Mutating an antibody Fv against a Baoshanvirus oxidoreductase

The target is an oxidoreductase from Baoshanvirus, possibly a single domain of it. The site is a largely acidic surface of helices, strands and loops. All structures and binding effects described here are inferred by computation, not observed.

Target: MEELKSLKEVEVEKDSQDNLILFISQNNCGKCTVLEFGIPSYMDALELDIPVAHINIDDLEEGRELAEDYYELTSTPTLIAYKKGEQVGRQNSVEGIQQLDALVKDLGISLS

Starting Fv: VH: EVQLLESGGDLIQPGGSLRLSCAASGVNLEYNDLSWVRQAPGKGLEWVSIIKVLGKTNYADSVKGRFTISRDNSKNTLYLQMHSLRAEDTAVYYCARVGQNNSLYVWGKGTTVTVSS VL: DIVMTQSPSFLSASVGDRVTITCRASQGINKQLAWYQQKPGKAPKLLIQAADTLESGVPSRFSGSGSGTEFTLTISSLQPEDFATYYCQQSSFGTFTFGQGTKVEIK

Predicted structure:
Amino acid sequence: MEELKSLKEVEVEKDSQDNLILFISQNNCGKCTVLEFGIPSYMDALELDIPVAHINIDDLEEGRELAEDYYELTSTPTLIAYKKGEQVGRQNSVEGIQQLDALVKDLGISLS
Amino acid sequence: EVQLLESGGDLIQPGGSLRLSCAASGVNLEYNDLSWVRQAPGKGLEWVSIIKVLGKTNYADSVKGRFTISRDNSKNTLYLQMHSLRAEDTAVYYCARVGQNNSLYVWGKGTTVTVSS
Amino acid sequence: DIVMTQSPSFLSASVGDRVTITCRASQGINKQLAWYQQKPGKAPKLLIQAADTLESGVPSRFSGSGSGTEFTLTISSLQPEDFATYYCQQSSFGTFTFGQGTKVEIK
Repeated sequence: MEELKSLKEVEVEKDSQDNLILFISQNNCGKCTVLEFGIPSYMDALELDIPVAHINIDDLEEGRELAEDYYELTSTPTLIAYKKGEQVGRQNSVEGIQQLDALVKDLGISLS
Repeated sequence: EVQLLESGGDLIQPGGSLRLSCAASGVNLEYNDLSWVRQAPGKGLEWVSIIKVLGKTNYADSVKGRFTISRDNSKNTLYLQMHSLRAEDTAVYYCARVGQNNSLYVWGKGTTVTVSS
Repeated sequence: DIVMTQSPSFLSASVGDRVTITCRASQGINKQLAWYQQKPGKAPKLLIQAADTLESGVPSRFSGSGSGTEFTLTISSLQPEDFATYYCQQSSFGTFTFGQGTKVEIK
């Protein structure tokens, strides 16, 4: 996973990647911690080479409030799939790793 | 509360130039994708232009080469510079805030441009 | 530009009716479609994003469906405040395009 510290770094990453999954977390979020370790394992187990960027909204240079506004956040963890810089899928209030299946499908990638 | 307020609409002759402004409050325009949309009298909505957070722009074919979208982060203001105006550019011009799904979820009140001989 | 075609352009209905408006894209746009409501003299209001996701504060009688090239806005039981013009909007390929609009009038 690519650890990013600003919203503008996320925008640069979206422009540079054909496919991108953005993982949005916050401090004191147990499910965020589960996903932080679970996402790399998911990618390895399914032999997926999808770039993943991670931001923690409590650590962003622009501040938490601006991030909440920009991403229209209602919950964390939140996962957003981008294809050629455009949002094609989103999972709010992520409960477990299986919600990545939906995003991978939204990117047009087959799961076996 | 996010508010967008357009200004600079006027009556102008064909071939003229005009700059529209969109002042924002309750939102930092630097960290937003922003769009202009117009509506000719009695007609439907027509997208005009977008500016992305990193400054990338795009335009409808009908205005490409004649209109320039920009913003001034220090004034928290979006602009539309219009050149070579034509009668078909006559419309109410709205600025709008663009969400992550490219939906236009906050709109201004509009400013009227009339291009007439 | 992608052409968005709405059907019908005009619809006459009574309070309580189920209303269906369709929108057709000239190319596949996945679910990158939004629906707007506009009343005379006012700016448009976002109703639905991503083809089927209802905006906060929009009544549940509004729903959207579709993917690819065919999309539908449904009002399950038309209310007096729903008489307005409705527009679809695509957002694929770095451009936005609106349909021509559907005016819903009282019968």

Antibody residues carry H: or L: for the heavy or light chain, and target residues have no prefix. Numbering is sequential along each chain. Each mutant is made from, and compared with, the best design so far, called the parent.

1. H:N32S+H:D33Q is predicted to boost binding and becomes the parent. In CDR-H1, H:N32 only grazes Y70, and neither new residue holds a steady contact. Elsewhere H:K52 gains a salt bridge to E86, while H:E30 stops packing against K8. Removing a negative charge near an acidic surface may help, but the direct contacts explain little.

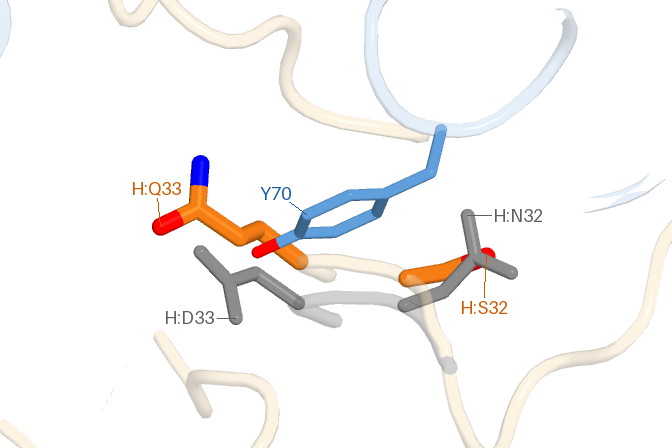
H:N32S+H:D33Q near Y70, with old side chains in gray, new ones in orange and target residues in blue. Throughout, dashed lines are the polar contacts of just the one model drawn; some don't hold up in repeat predictions, and the text doesn't count them.

2. H:E30Q+H:Y31R+H:V53M+H:R97K is computed to be strongly unfavorable, and the parent stays. In the parent, H:Y31 lies against L7, K8, E62 and L66, H:V53 rests on E11 and Y70, and H:E30 and H:R97 form salt bridges with K8 and D69, respectively. With all three heavy-chain loops altered, the mutant cannot be placed reliably, and no single mutation can be blamed.

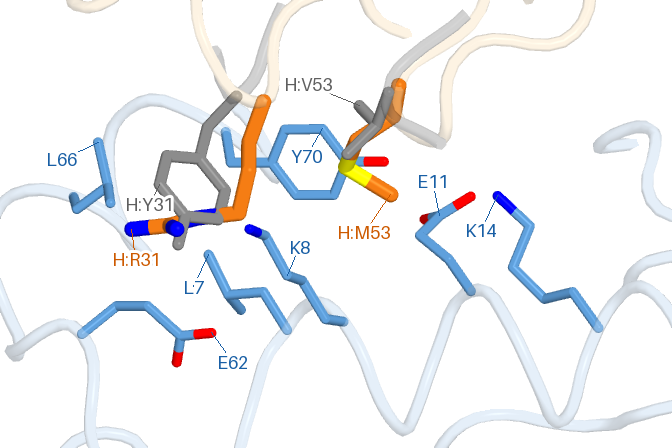
H:Y31R and H:V53M overlaid on the parent's pose, near L7, K8, E11, E62, L66 and Y70.

3. H:G99R is computed to be favorable and is kept. The CDR-H3 glycine hardly reaches E72, whereas arginine packs against it and forms a salt bridge. H:Q100 loses its backbone hydrogen bond to E72, and H:E30 settles back against K8. The new charge pair is the likely source of the gain.

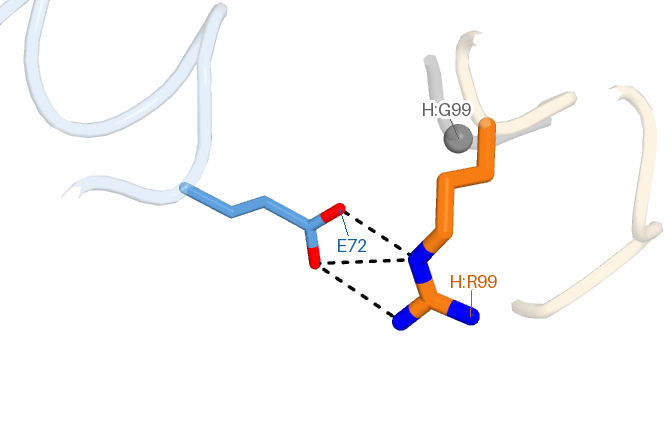
H:G99R beside E72.

4. H:E30K+H:S32P is predicted to boost binding, and both mutations carry forward. Reversing the charge at H:30 trades a salt bridge with K8 for one with E62, and the proline adds packing on D69. Between them, H:Y31 leaves K8, hydrogen-bonds to E62 and meets E65 and D69. H:L54 loses V12, and H:R97 loses its salt bridge to D69. CDR-H1 seems to suit this acidic stretch better, though the two contributions cannot be separated.

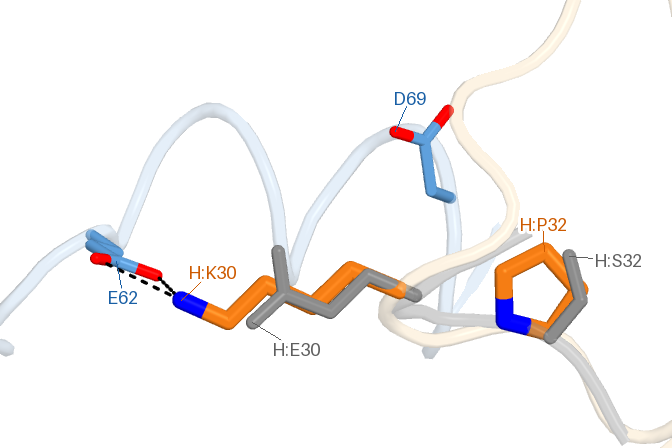
H:E30K+H:S32P with E62 and D69, the parent overlaid on the mutant's pose.

5. L:N30L+L:Q32R is predicted to diminish binding sharply and is dropped. In the parent's CDR-L1, L:N30 brushes K83 and L:Q32 rests on V88. The mutant has no dependable pose, so contacts cannot tell us why it fares badly.

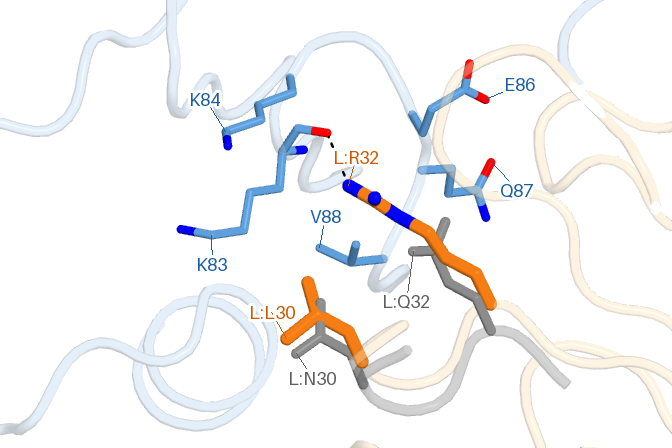
L:N30L+L:Q32R near K83, K84, E86, Q87 and V88.

6. H:N28S+L:Q32R+L:F93G is computed to be highly unfavorable, leaving the parent in place. The Fv shifts, and none of the new residues makes a lasting contact. Gone are the packing of L:Q32 on V88 and the faint touch of H:N28 on D69. H:K30 and H:Y31 also lose their bonds to E62, and H:Y31 comes off D69, suggesting a disturbance that spans both chains.

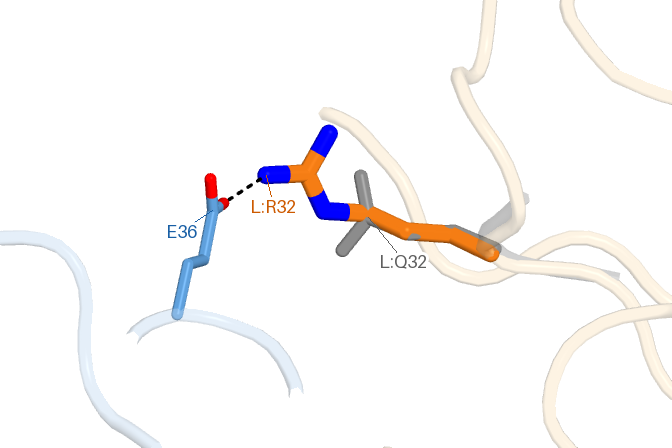
L:Q32R with target E36, the parent overlaid on the mutant's pose.

7. H:N28S+H:K56R+L:N30L+L:F93G is predicted to boost binding and is the new parent. H:S28 hydrogen-bonds to E65, and L:L30 packs against K83 and V88, where asparagine only skimmed K83. In CDR-H2, H:R56 keeps the lysine's salt bridges to E11 and D15, while L:93 has no steady contact before or after. The gains apparently outweigh losing the H:K30 and H:Y31 bonds to E62 and the H:P32 packing on D69. Suspicion for mutants 5 and 6 thus falls on L:Q32R in that background, although it is not isolated.

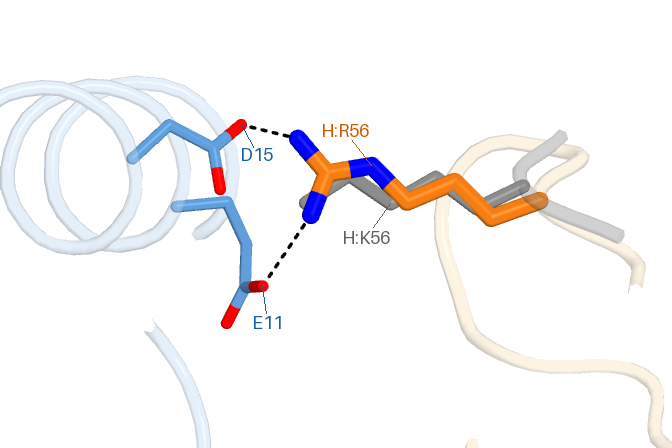
H:K56R with E11 and D15.

8. L:K31R+L:Q32R is computed to be unfavorable and is not kept. Either side chain at L:31 scarcely reaches D106. L:R32 gives up the glutamine's packing on V88 for a hydrogen bond to the K83 backbone. H:Y31 comes away from D69 and Y70, although H:P32, H:R99 and H:Q100 gain contacts with D69, E72 and Y71, respectively. One reading is that L:R32 sacrifices packing here without finding an acidic partner.

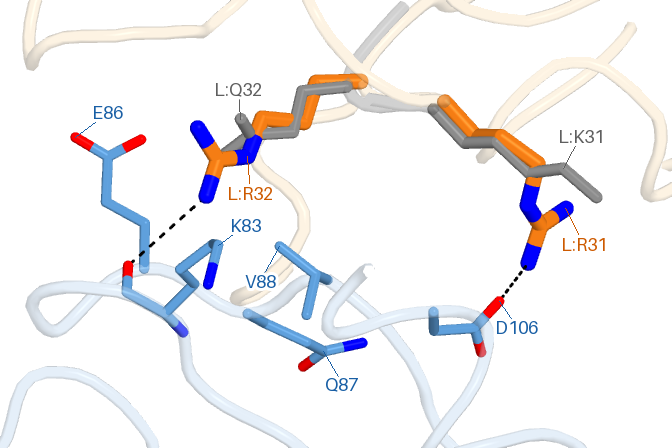
L:K31R+L:Q32R among K83, E86, Q87, V88 and D106.

9. H:R97H+H:N101Q is predicted to diminish binding, so the parent stands. In CDR-H3, H:R97 hydrogen-bonds to the D69 backbone, whereas the shorter histidine merely grazes E72. Either amide at H:101 packs against Q87. H:K30 gains a salt bridge to E65, but H:Y31 leaves E62, and hydrogen bonds from H:Q100 to Y82 and H:Y105 to E72 disappear. Losing the arginine's reach is a plausible cause.

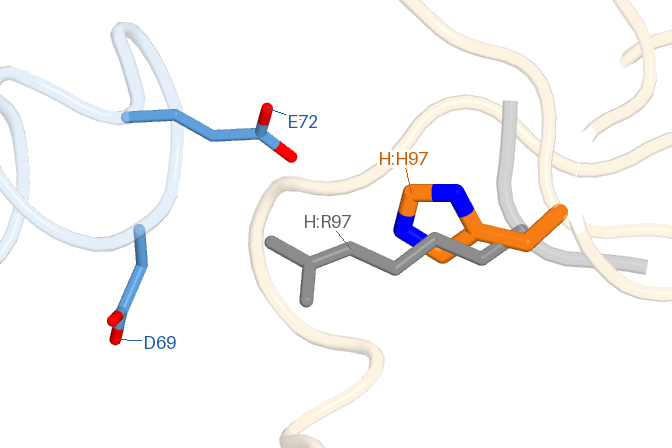
H:R97H with D69 and E72.

10. H:K52E+H:N102G+L:Q32R is computed to be favorable, and all three mutations are retained. E86 changes partners, losing its salt bridge with H:K52 and its hydrogen bond with H:N102, whose replacements make no steady contact. L:R32 now forms the salt bridge, packs against E86 and V88, and hydrogen-bonds to the Q87 backbone. H:K30 and H:Y31 regain their bonds to E62, and H:R99 pairs with E72. Against that, H:Y31 loses Y70, H:V53 loses L7 and H:R56 loses its bridge to E11. Given mutants 5, 6 and 8, arginine at L:32 seems to pay off once the heavy chain vacates E86.

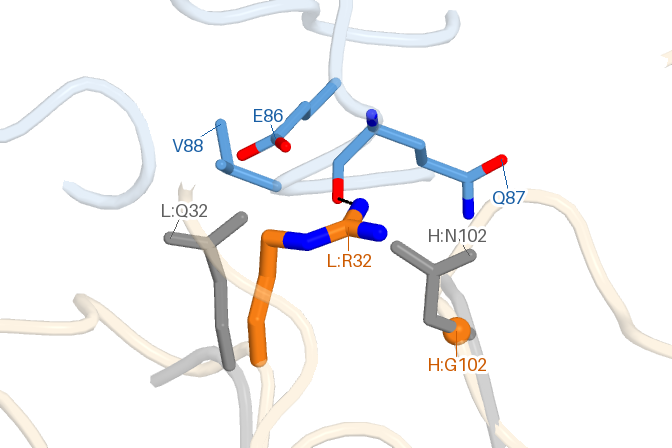
L:Q32R and H:N102G around E86, Q87 and V88.

11. H:P32I+H:L54D is predicted to diminish binding greatly and is discarded. The proline has only a glancing contact with D69, but H:L54 lies against L7, K8 and E11. No reliable pose emerges. Aspartate probably removes that nonpolar packing and puts a negative charge beside E11, though losing the proline may also reshape CDR-H1.

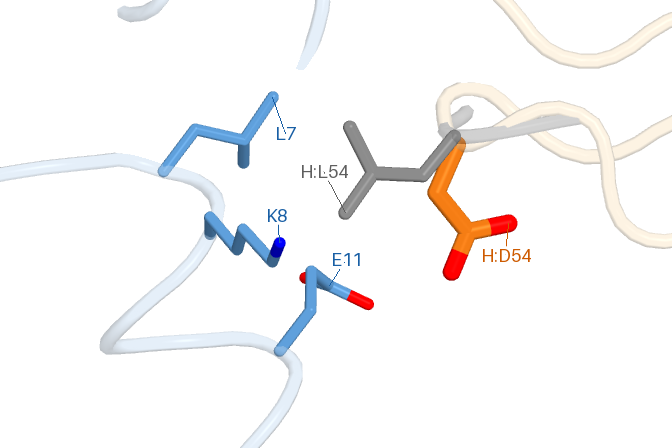
H:L54D overlaid on the parent's pose, with L7, K8 and E11.

12. H:V27T+H:R97F+L:R32Y is computed to be very unfavorable, and the parent remains. H:V27 only brushes D69, but H:R97 bonds to its backbone, and L:R32 engages E86, Q87 and V88. The mutant's placement is uncertain. Exchanging both arginines for uncharged aromatic rings would be expected to weaken their polar interactions.

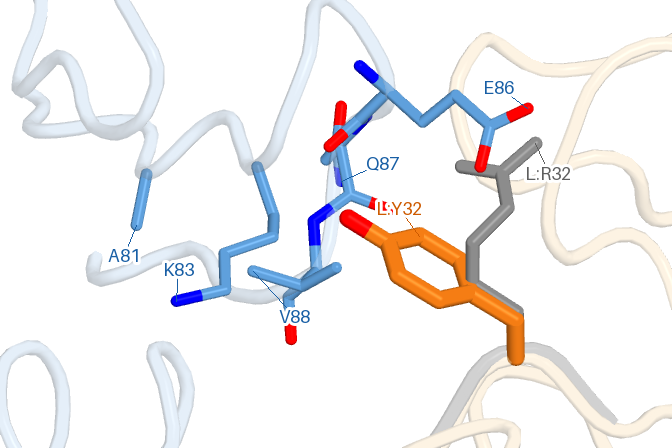
L:R32Y overlaid on the parent's pose, with A81, K83, E86, Q87 and V88.

13. L:S92D is predicted to diminish binding and is set aside. The CDR-L3 serine sits at the edge of E86, so aspartate brings two carboxylates together. H:R99 loses its salt bridge to E72 and H:Q100 its bond to the Y70 backbone, while H:Q33 picks up Y70 and H:Y105 bonds to E72. Charge repulsion is the simplest explanation.

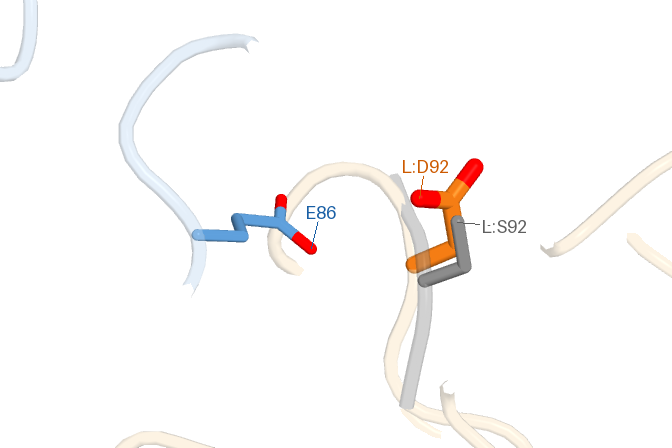
L:S92D next to E86.

14. H:V53S+H:Q100Y+H:Y105K is computed to be strongly unfavorable and goes no further. In the parent, H:V53 covers E11 and Y70, and H:Y105 just reaches E72. H:Q100 nestles among Y70, Y82 and Q87, hydrogen-bonding to Y82 and the Y70 backbone. The mutant yields no trustworthy pose, but tyrosine may be too bulky for the glutamine's niche, and serine too small to replace valine.

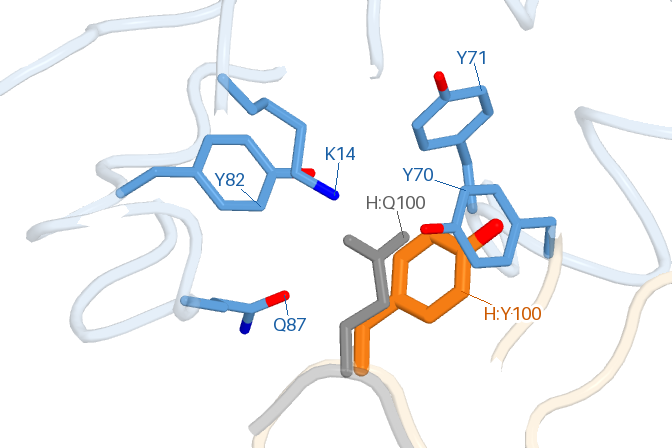
H:Q100Y overlaid on the parent's pose, with K14, Y70, Y71, Y82 and Q87.

15. L:L30H+L:K31N+L:G94R is predicted to leave binding about the same, so the parent is kept. Histidine packs against K83 and V88 as leucine does, and L:R94 preserves the glycine's backbone hydrogen bond to E86. L:N31 packs on V88 and bonds to its backbone, where lysine only grazed V88 and D106, yet this brings no clear net gain.

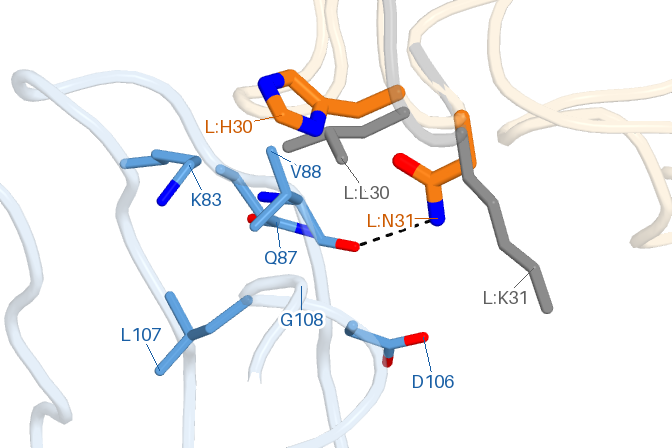
L:L30H and L:K31N near K83, Q87, V88, D106, L107 and G108.

The best design overall is mutant 10, which is predicted to bind far better than the starting Fv.

Final Fv: VH: EVQLLESGGDLIQPGGSLRLSCAASGVSLKYPQLSWVRQAPGKGLEWVSIIEVLGRTNYADSVKGRFTISRDNSKNTLYLQMHSLRAEDTAVYYCARVRQNGSLYVWGKGTTVTVSS VL: DIVMTQSPSFLSASVGDRVTITCRASQGILKRLAWYQQKPGKAPKLLIQAADTLESGVPSRFSGSGSGTEFTLTISSLQPEDFATYYCQQSSGGTFTFGQGTKVEIK

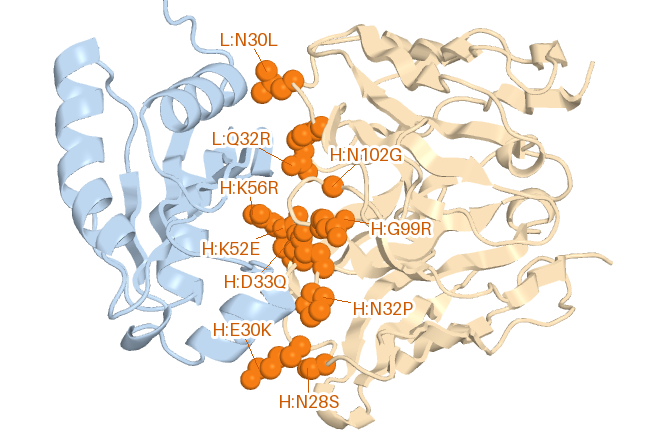
The final complex, with the target pale blue, the Fv pale orange and side chains that differ from the start as orange spheres.

The predictions favor long basic side chains that each meet an acidic partner: H:K30 with E62, H:R56 with D15, H:R99 with E72 and L:R32 with E86. Only H:G99R is tested alone, and L:Q32R is favorable only alongside H:K52E+H:N102G, so placement appears to matter more than net charge.

For packing, they favor tyrosine at H:31 against L7 and the stretch from E62 to D69, and aliphatic residues at H:53 and H:54 around E11. Leucine or histidine at L:30 can cover K83 and V88. H:R97 and H:Q100 supply hydrogen bonds to the target backbone, while L:93 and L:94 hold E86 through their own backbone.

They disfavor an acid at L:92 and an arginine at L:32 while the heavy chain still occupies E86. On the evidence of combined mutations only, they also argue against small polar or acidic residues at H:53 and H:54, and against replacing H:Y31, H:R97 or H:Q100.